A loop proline, cradled by the binder's first and third complementarity-determining regions (CDR1 and CDR3), marks this site on a bacterial ChrR-like cupin domain-containing protein. The site also includes hydrophobic strand residues and an acidic tail.

Target: MSTNPPAGSVYVDVDAMEWQSTPFPGIRIKILFQEPDGEGFTALFQADPGAKLPLHRHLGVEQSYIIEGSLVDDEGVCTAGNFVWRHPGSVHEAHSPDGLLGIGIFQRPNEFLETDNDDDD

Starting nanobody: QVQLQESGGGLVQAGGSLRLSCTTSGFLIIIWTMSWFRQAPGEEREFVGEIRGGAGRTRYADSVKGRFTISRDNAKNTFYLQMNSLKTEDTAVYYCARKLPGVRSYRPESYVPWGQGTQVTVSS

Structure prediction before any mutation:
């Protein structure tokens, strides 16, 4: 039951947006939604063939719908037209052998466990 | 495109406090390692501290540890340097910068892009 909705729909012209780079080679994003008072976000992800997401921990629920290609980890494969989500606290690495286009919905950003400056911890 | 803009610099007496802001656009700061550097005249830029992408763990140069704190507001795409117990040797131009992916160094060459800098002057 809605009690006090904010302004109505926000329509996003995704084709007019520019792809933003990420710290991960061959992976780029378009931010579709960012929580105004939190860390959650929704992004369109595009990955080149062979792109990898290094070892990371999910700090909240992460949900992905794959539009094209596939997303692979040590537990399975999510192909186009399919959906995968991750429990908070889970750890894995992932890759895309043939590349992918997908939507990711993050309650919180991932914590990447392979760091640039481990010696300073 | 990708932009960083510092603000909040100024003149302060030794023992005082200042808070610097780095407002960013064109990228999502919660997935990048962001750093503060400083440069006194005639010296190289010196690492001050960082906040890592993801969980936001922080690290600091020994010279500022315990006195400076980095935080971020992800919704505003802004991160901060809170400087307490300031000393005259903290006088410098302060820069924010984004760390290049896959690099383990705190050297300035490991960062692109940089802000334009904000002057902090600590008087005795």
């Amino acid at each position: 039951m809605s009690t006090n909705p904010p302004a109505g729909s926000v329509y996003v012209d995704v084709d007019a947006m520019e792809w933003q780079s990420t710290p991960f080679p061959g992976i780029r994003i378009k931010i579709l939604f960012q929580e105004p008072d939190g860390e959650g976000f929704t992004a369109l992800f595009q990955a080149d063939p062979g792109a990898k997401l290094p070892l990371h921990r999910h700090l909240g629920v992460e949900q992905s719908y794959i539009i094209e290609g596939s997303l692979v980890d040590d537990e399975g494969v999510c192909t186009a037209g399919n959906f995968v989500w991750r429990h908070p606290g889970s750890v894995h690495e992932a890759h895309s052998p043939d590349g992918l286009l997908g939507i990711g919905i993050f309650q919180r950003p991932n914590e990447f466990l392979e760091t640039d400056n481990d010696d300073d911890d | 495109q990708v932009q960083l803009q510092e603000s909040g610099g100024g003149l302060v007496q030794a023992g005082g406090s200042l808070r610097l802001s780095c407002t960013t656009s064109g990228f999502l700061i919660i997935i990048w390692t962001m750093s503060w550097f400083r440069q006194a005249p005639g010296e190289e830029r010196e690492f001050v501290g960082e906040i890592r992408g993801g969980a936001g763990r922080t690290r600091y140069a020994d010279s500022v540890k315990g006195r400076f704190t980095i935080s971020r507001d992800n919704a505003k795409n802004t991160f901060y340097l809170q400087m307490n117990s300031l000393k005259t040797e903290d006088t410098a131009v302060y820069y924010c910068a984004r760390k290049l992916p896959g690099v383990r160094s705190y050297r300035p060459e490991s960062y692109v892009p940089w802000g334009q800098g904000t002057q902090v002057t600590v008087s005795s």

Numbering is sequential along each chain, with no antibody scheme applied. All structures and binding effects here are computed estimates that await experimental confirmation.

## Round 1: positions 55, 102 and 103

The starting nanobody, the first incumbent, receives A to K at position 55, G to Y at 102 and V to R at 103. In CDR2, A55 rests against target E111; in CDR3, G102 has no lasting contact and V103 grazes target D116.

Much weaker binding is computed, and no reliable complex emerges. Each substitution adds bulk, so crowding may outweigh any attraction to the acidic target.

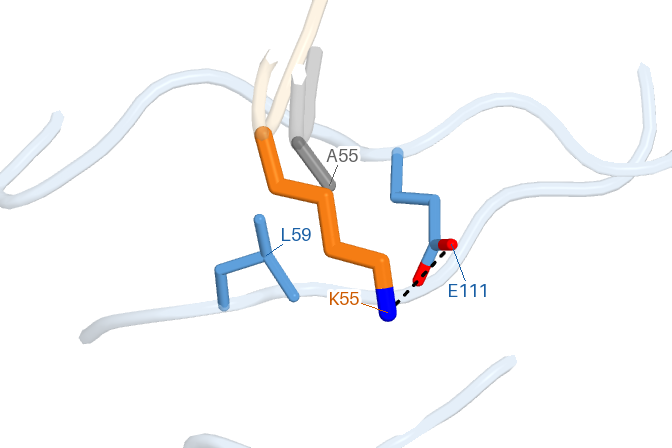
A to K at position 55 beside target L59 and E111, with the old side chain gray, the new one orange and target residues blue. These views use one predicted model apiece and draw its polar contacts as dashes; some don't hold up in repeat predictions, and the text doesn't count them.

## Round 2: position 28

The substitution is L to T at position 28, where the CDR1 leucine lies against target I31 and F41.

Computationally, the variant binds comparably to the incumbent, which stays. Threonine keeps target I31 but loses F41. Elsewhere, binder I31 gains target I29, while hydrogen bonds to target Q34 and N117 disappear. Leucine's full reach appears dispensable.

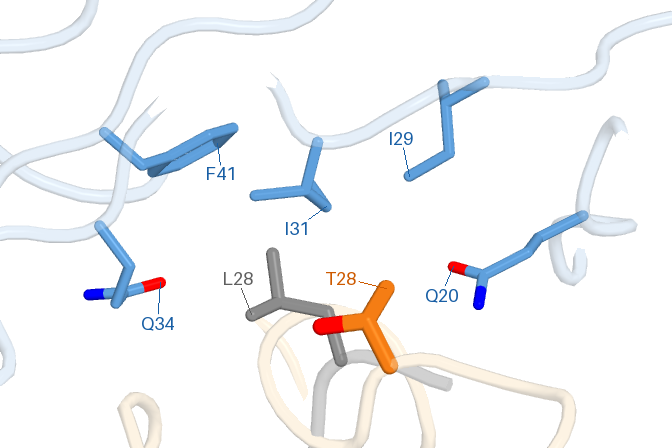
L to T at position 28, with target Q20, I31 and F41.

## Round 3: position 32

W to M at position 32 replaces a CDR1 ring that leans on target T22 and P23.

In the model, this strongly disfavors complex formation, leaving no dependable pose. Flexible methionine probably cannot supply the flat face that suits a proline ring.

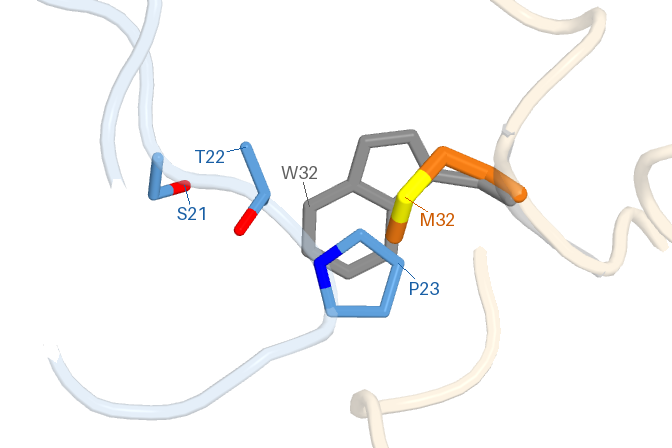
W to M at position 32, overlaid on the incumbent's pose beside target S21, T22 and P23.

## Round 4: positions 28, 30 and 54

This round combines L to H at position 28, I to N at 30 and G to Y at 54. L28 touches target I31 and F41, I30 meets target F41 and P109, and G54 skims target P109 through E111.

The predicted verdict is greatly reduced binding, with placement uncertain. Polar groups facing a hydrophobic surface could be responsible, as could a ring replacing glycine.

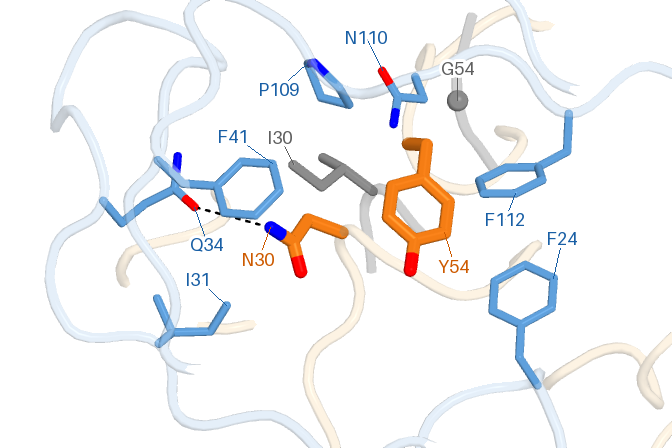
G to Y at position 54 and I to N at 30, with target F41, P109 and N110.

## Round 5: positions 30, 50 and 105

The substitutions are I to L at position 30, E to H at 50 and S to T at 105. I30 contacts target F41 and P109, E50 in CDR2 has no regular partner, and S105 in CDR3 brushes target N117.

Modelled binding is about level with the incumbent's, and the variant is set aside. L30 retains both partners, suggesting that either aliphatic shape fits. H50 remains unengaged, and T105 grazes target D118 and D120. New packing against target G38 and D118 may offset losses that include binder R72's salt bridge to target E39.

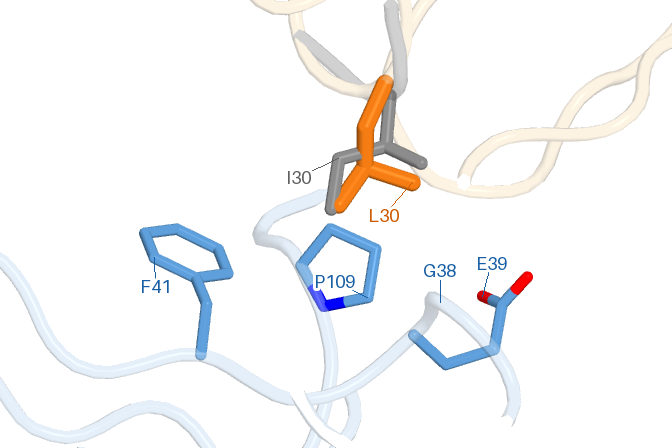
I to L at position 30, with target F41 and P109.

## Round 6: positions 98, 100 and 106

CDR3 receives R to Y at position 98, L to I at 100 and Y to H at 106. R98 just reaches target S21, L100 has no persistent contact, and Y106 rests on target N117.

The computation gives far weaker binding and no trustworthy pose. A reshaped CDR3 is plausible, but no single substitution can be blamed.

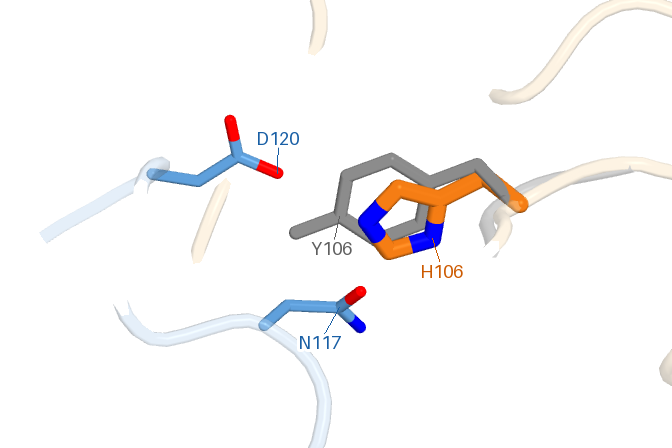
Y to H at position 106, overlaid on the incumbent's pose beside target N117 and D120.

## Round 7: position 32

W to K at position 32 puts a charged chain in place of the ring against target T22 and P23.

Computationally, this binder compares very unfavorably with the incumbent and finds no clear placement. Together with methionine's result, this suggests that a long side chain, charged or neutral, cannot stand in for the broad indole.

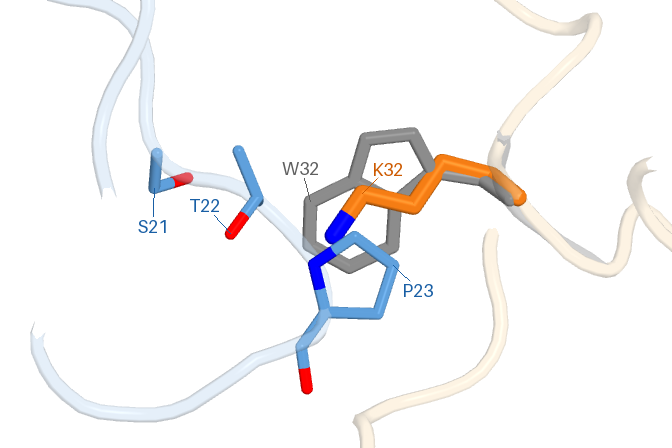
W to K at position 32, overlaid on the incumbent's pose beside target S21, T22 and P23.

## Round 8: positions 26, 27 and 99

G to N at position 26 and F to L at 27 accompany K to F at 99. Both CDR1 residues lightly touch target Q20, while K99 hydrogen-bonds to target N117.

The set is predicted to disfavor complex formation sharply, and its contacts are unresolved. Phenylalanine cannot replace lysine's side-chain hydrogen bonding, though altered CDR1 geometry could also matter.

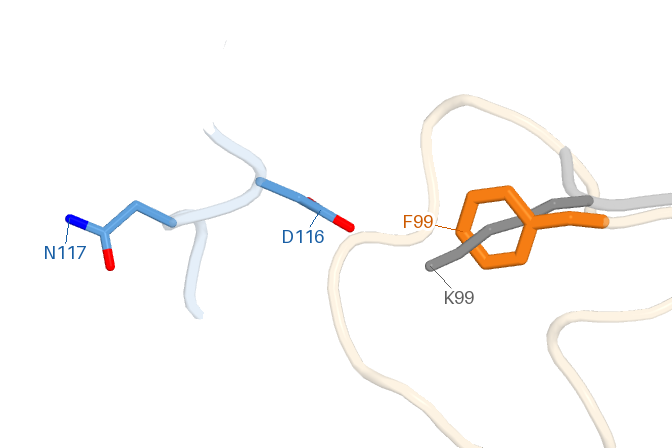
K to F at position 99, with target D116 and N117.

## Round 9: positions 28, 100 and 105

Here L to N at position 28 joins L to H at 100 and S to Y at 105. L28 sits against target I31 and F41, L100 lacks a steady partner, and S105 skims target N117.

The computed verdict is much reduced binding, without a credible pose. Since position 28 tolerates polar threonine, the CDR3 changes may contribute, but asparagine is not tested alone.

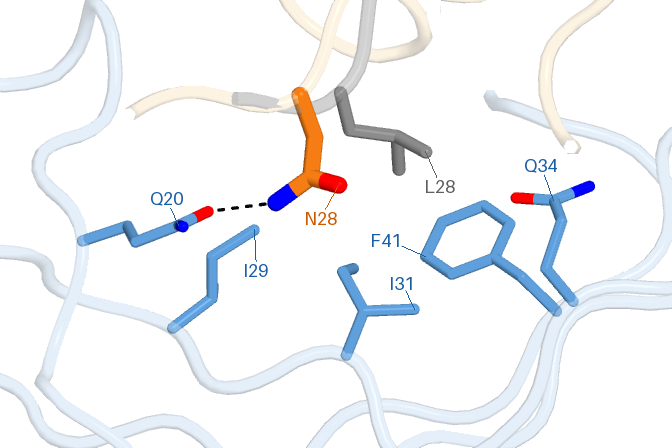
L to N at position 28, with target Q20, I31 and F41.

## Round 10: position 55

A to H at position 55 enlarges the residue lying against target E111.

Set against the incumbent, the variant shows inferior predicted binding and no reliable geometry. Both larger residues tried here accompany losses, suggesting limited room, although only histidine is tested alone.

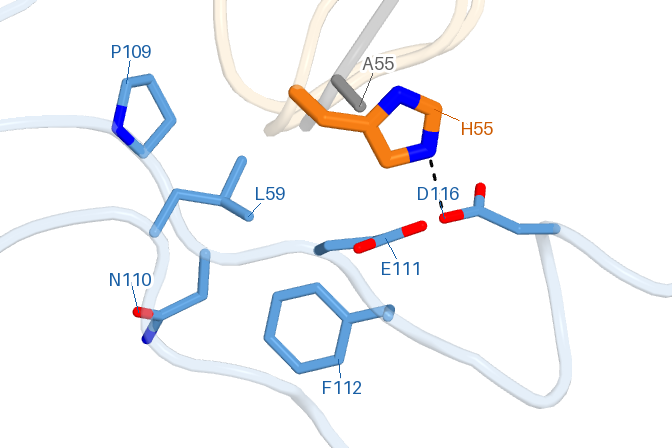
A to H at position 55, with target L59, N110 and E111.

## Round 11: position 31

The substitution is I to Y at position 31 of CDR1, where isoleucine touches target T22 and P23.

Tighter binding is computed, and the variant becomes the incumbent. The pose shifts, and Y31 nestles among target P23, F24, I29, F45 and F112. Its longer, aromatic side chain probably fills a hydrophobic pocket that isoleucine only borders.

Binder A55 gains a backbone hydrogen bond with target N110, and binder L28 trades target F41 for Q20 and I29. Hydrogen bonds from binder R59 and N74 are lost.

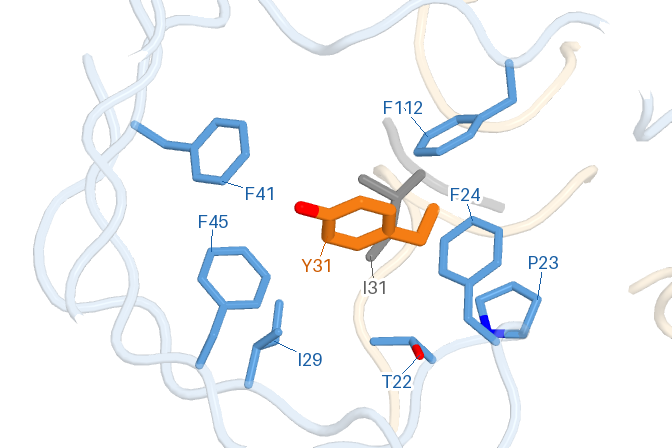
I to Y at position 31, with target P23, F24, I29, F45 and F112.

## Round 12: positions 54, 57 and 106

The Y31 incumbent receives G to R at position 54, R to Y at 57 and Y to F at 106. In its pose, G54 grazes target P109, N110 and F112, binder R57 has no stable contact, and Y106 brushes target D118.

Computationally, this binder fares far worse than the incumbent, with no convincing complex. Both variants that replace G54 do poorly, hinting at a need for glycine's size or flexibility, but neither isolates it.

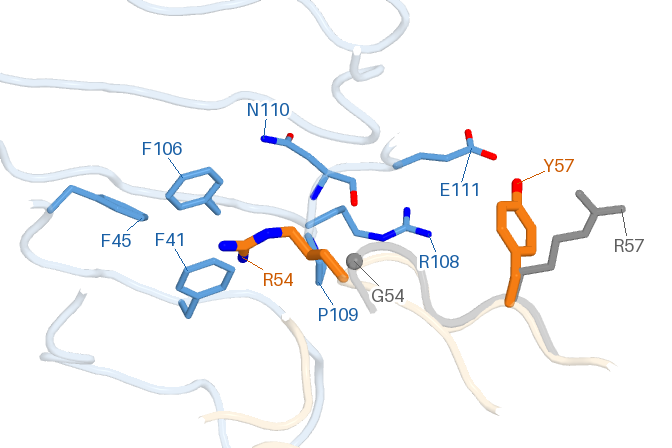
G to R at position 54 and R to Y at 57, overlaid on the incumbent's pose near target R108, P109, N110 and E111.

## Round 13: positions 27, 28 and 52

The substitutions are F to P at position 27, L to K at 28 and R to E at 52. F27's backbone hydrogen-bonds to target Q20, L28 contacts target Q20, I29 and I31, and R52 lies against target D116, hydrogen-bonding to its backbone.

In the model, complex formation seems heavily disfavored, and no pose is secure. Glutamate may repel the acidic tail, proline may distort CDR1, and lysine may suit its hydrophobic neighbors poorly.

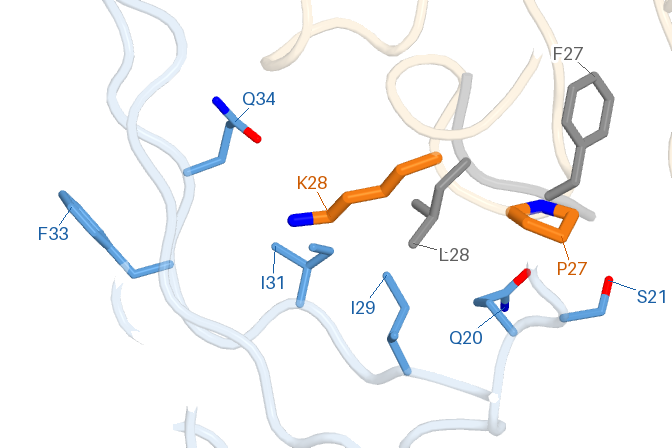
L to K at position 28 and F to P at 27, overlaid on the incumbent's pose near target Q20, I29 and I31.

## Round 14: positions 28, 33 and 112

L to T at position 28 comes with T to D at 33 and V to D at 112. L28 touches target Q20, I29 and I31; neither T33 in CDR1 nor V112 in CDR3 consistently meets the target.

The predicted verdict is greatly improved binding, and all three substitutions are carried forward. T28 keeps target I31 and hydrogen-bonds through its backbone to target Q20. Binder Y31 adds target F41, W32 adds target S21, and K99 hydrogen-bonds to target N117.

Neither aspartate makes a steady target contact, and threonine alone was neutral in the starting design, so the contacts do not settle the cause. The substitutions may act together by adjusting loop shape.

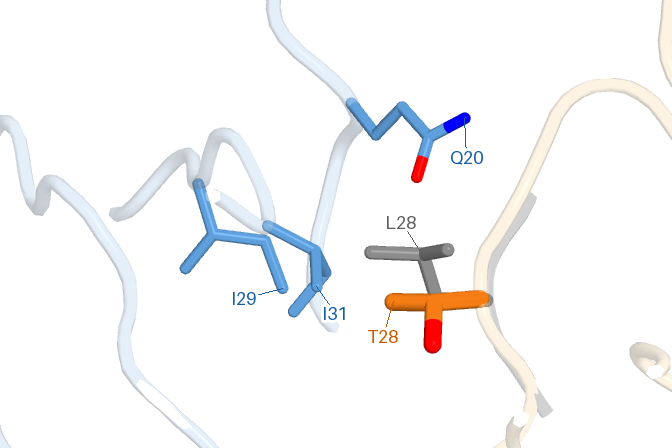
L to T at position 28, with target Q20, I29 and I31.

## Round 15: position 106

Y to L at position 106 removes a residue that now hydrogen-bonds to target N117 and lies against both it and target D119.

Modelled binding is essentially indistinguishable from that of the incumbent, which is retained. Leucine only grazes target D119 and D120, and binder K99 loses its bond to target N117. These contacts may be worth little, perhaps because the tail is mobile and well solvated.

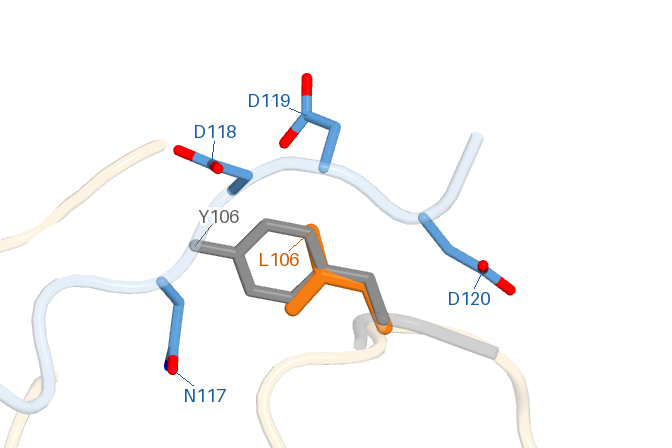
Y to L at position 106, with target N117, D118, D119 and D120.

## What the predictions favor

The best design comes from round 14 and is predicted to bind far better than the start. It carries L to T at position 28, I to Y at 31, T to D at 33 and V to D at 112.

Final nanobody: QVQLQESGGGLVQAGGSLRLSCTTSGFTIIYWDMSWFRQAPGEEREFVGEIRGGAGRTRYADSVKGRFTISRDNAKNTFYLQMNSLKTEDTAVYYCARKLPGVRSYRPESYDPWGQGTQVTVSS

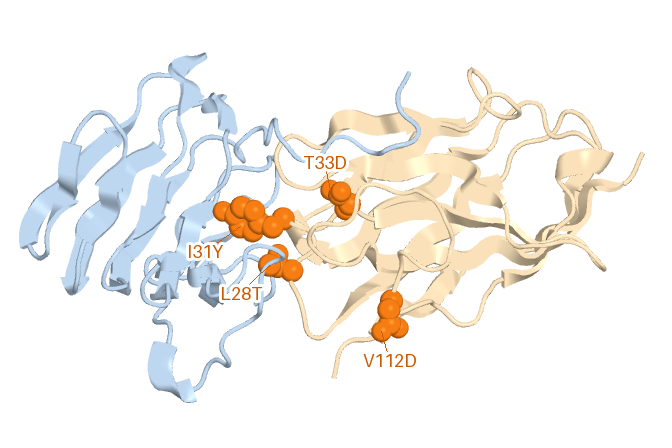
The final complex, with the target pale blue, the binder pale orange and side chains that differ from the start as orange spheres.

The predictions favor an aromatic core in CDR1: tyrosine at 31 among the target's phenylalanines, and tryptophan at 32 against target T22 and P23. Beside these, position 30 suits an aliphatic residue against target F41 and P109. Position 28 accepts leucine or threonine, and the best result pairs threonine with aspartates at 33 and 112.

In CDR2, the models favor small residues at 54 and 55, with firmer evidence for 55. Binder R52, R57 and R104 form salt bridges with target D116, E111 and D118 respectively, though none is tested alone and binder R57 also lies near the target's own R57. Position 106 accepts leucine as well as tyrosine.

The predictions argue against flexible chains at 32 and bulk at 55. More tentatively, since the evidence comes from combined substitutions, they discourage bulk at 54, polarity at 30 and a negative charge at 52 facing the acidic tail.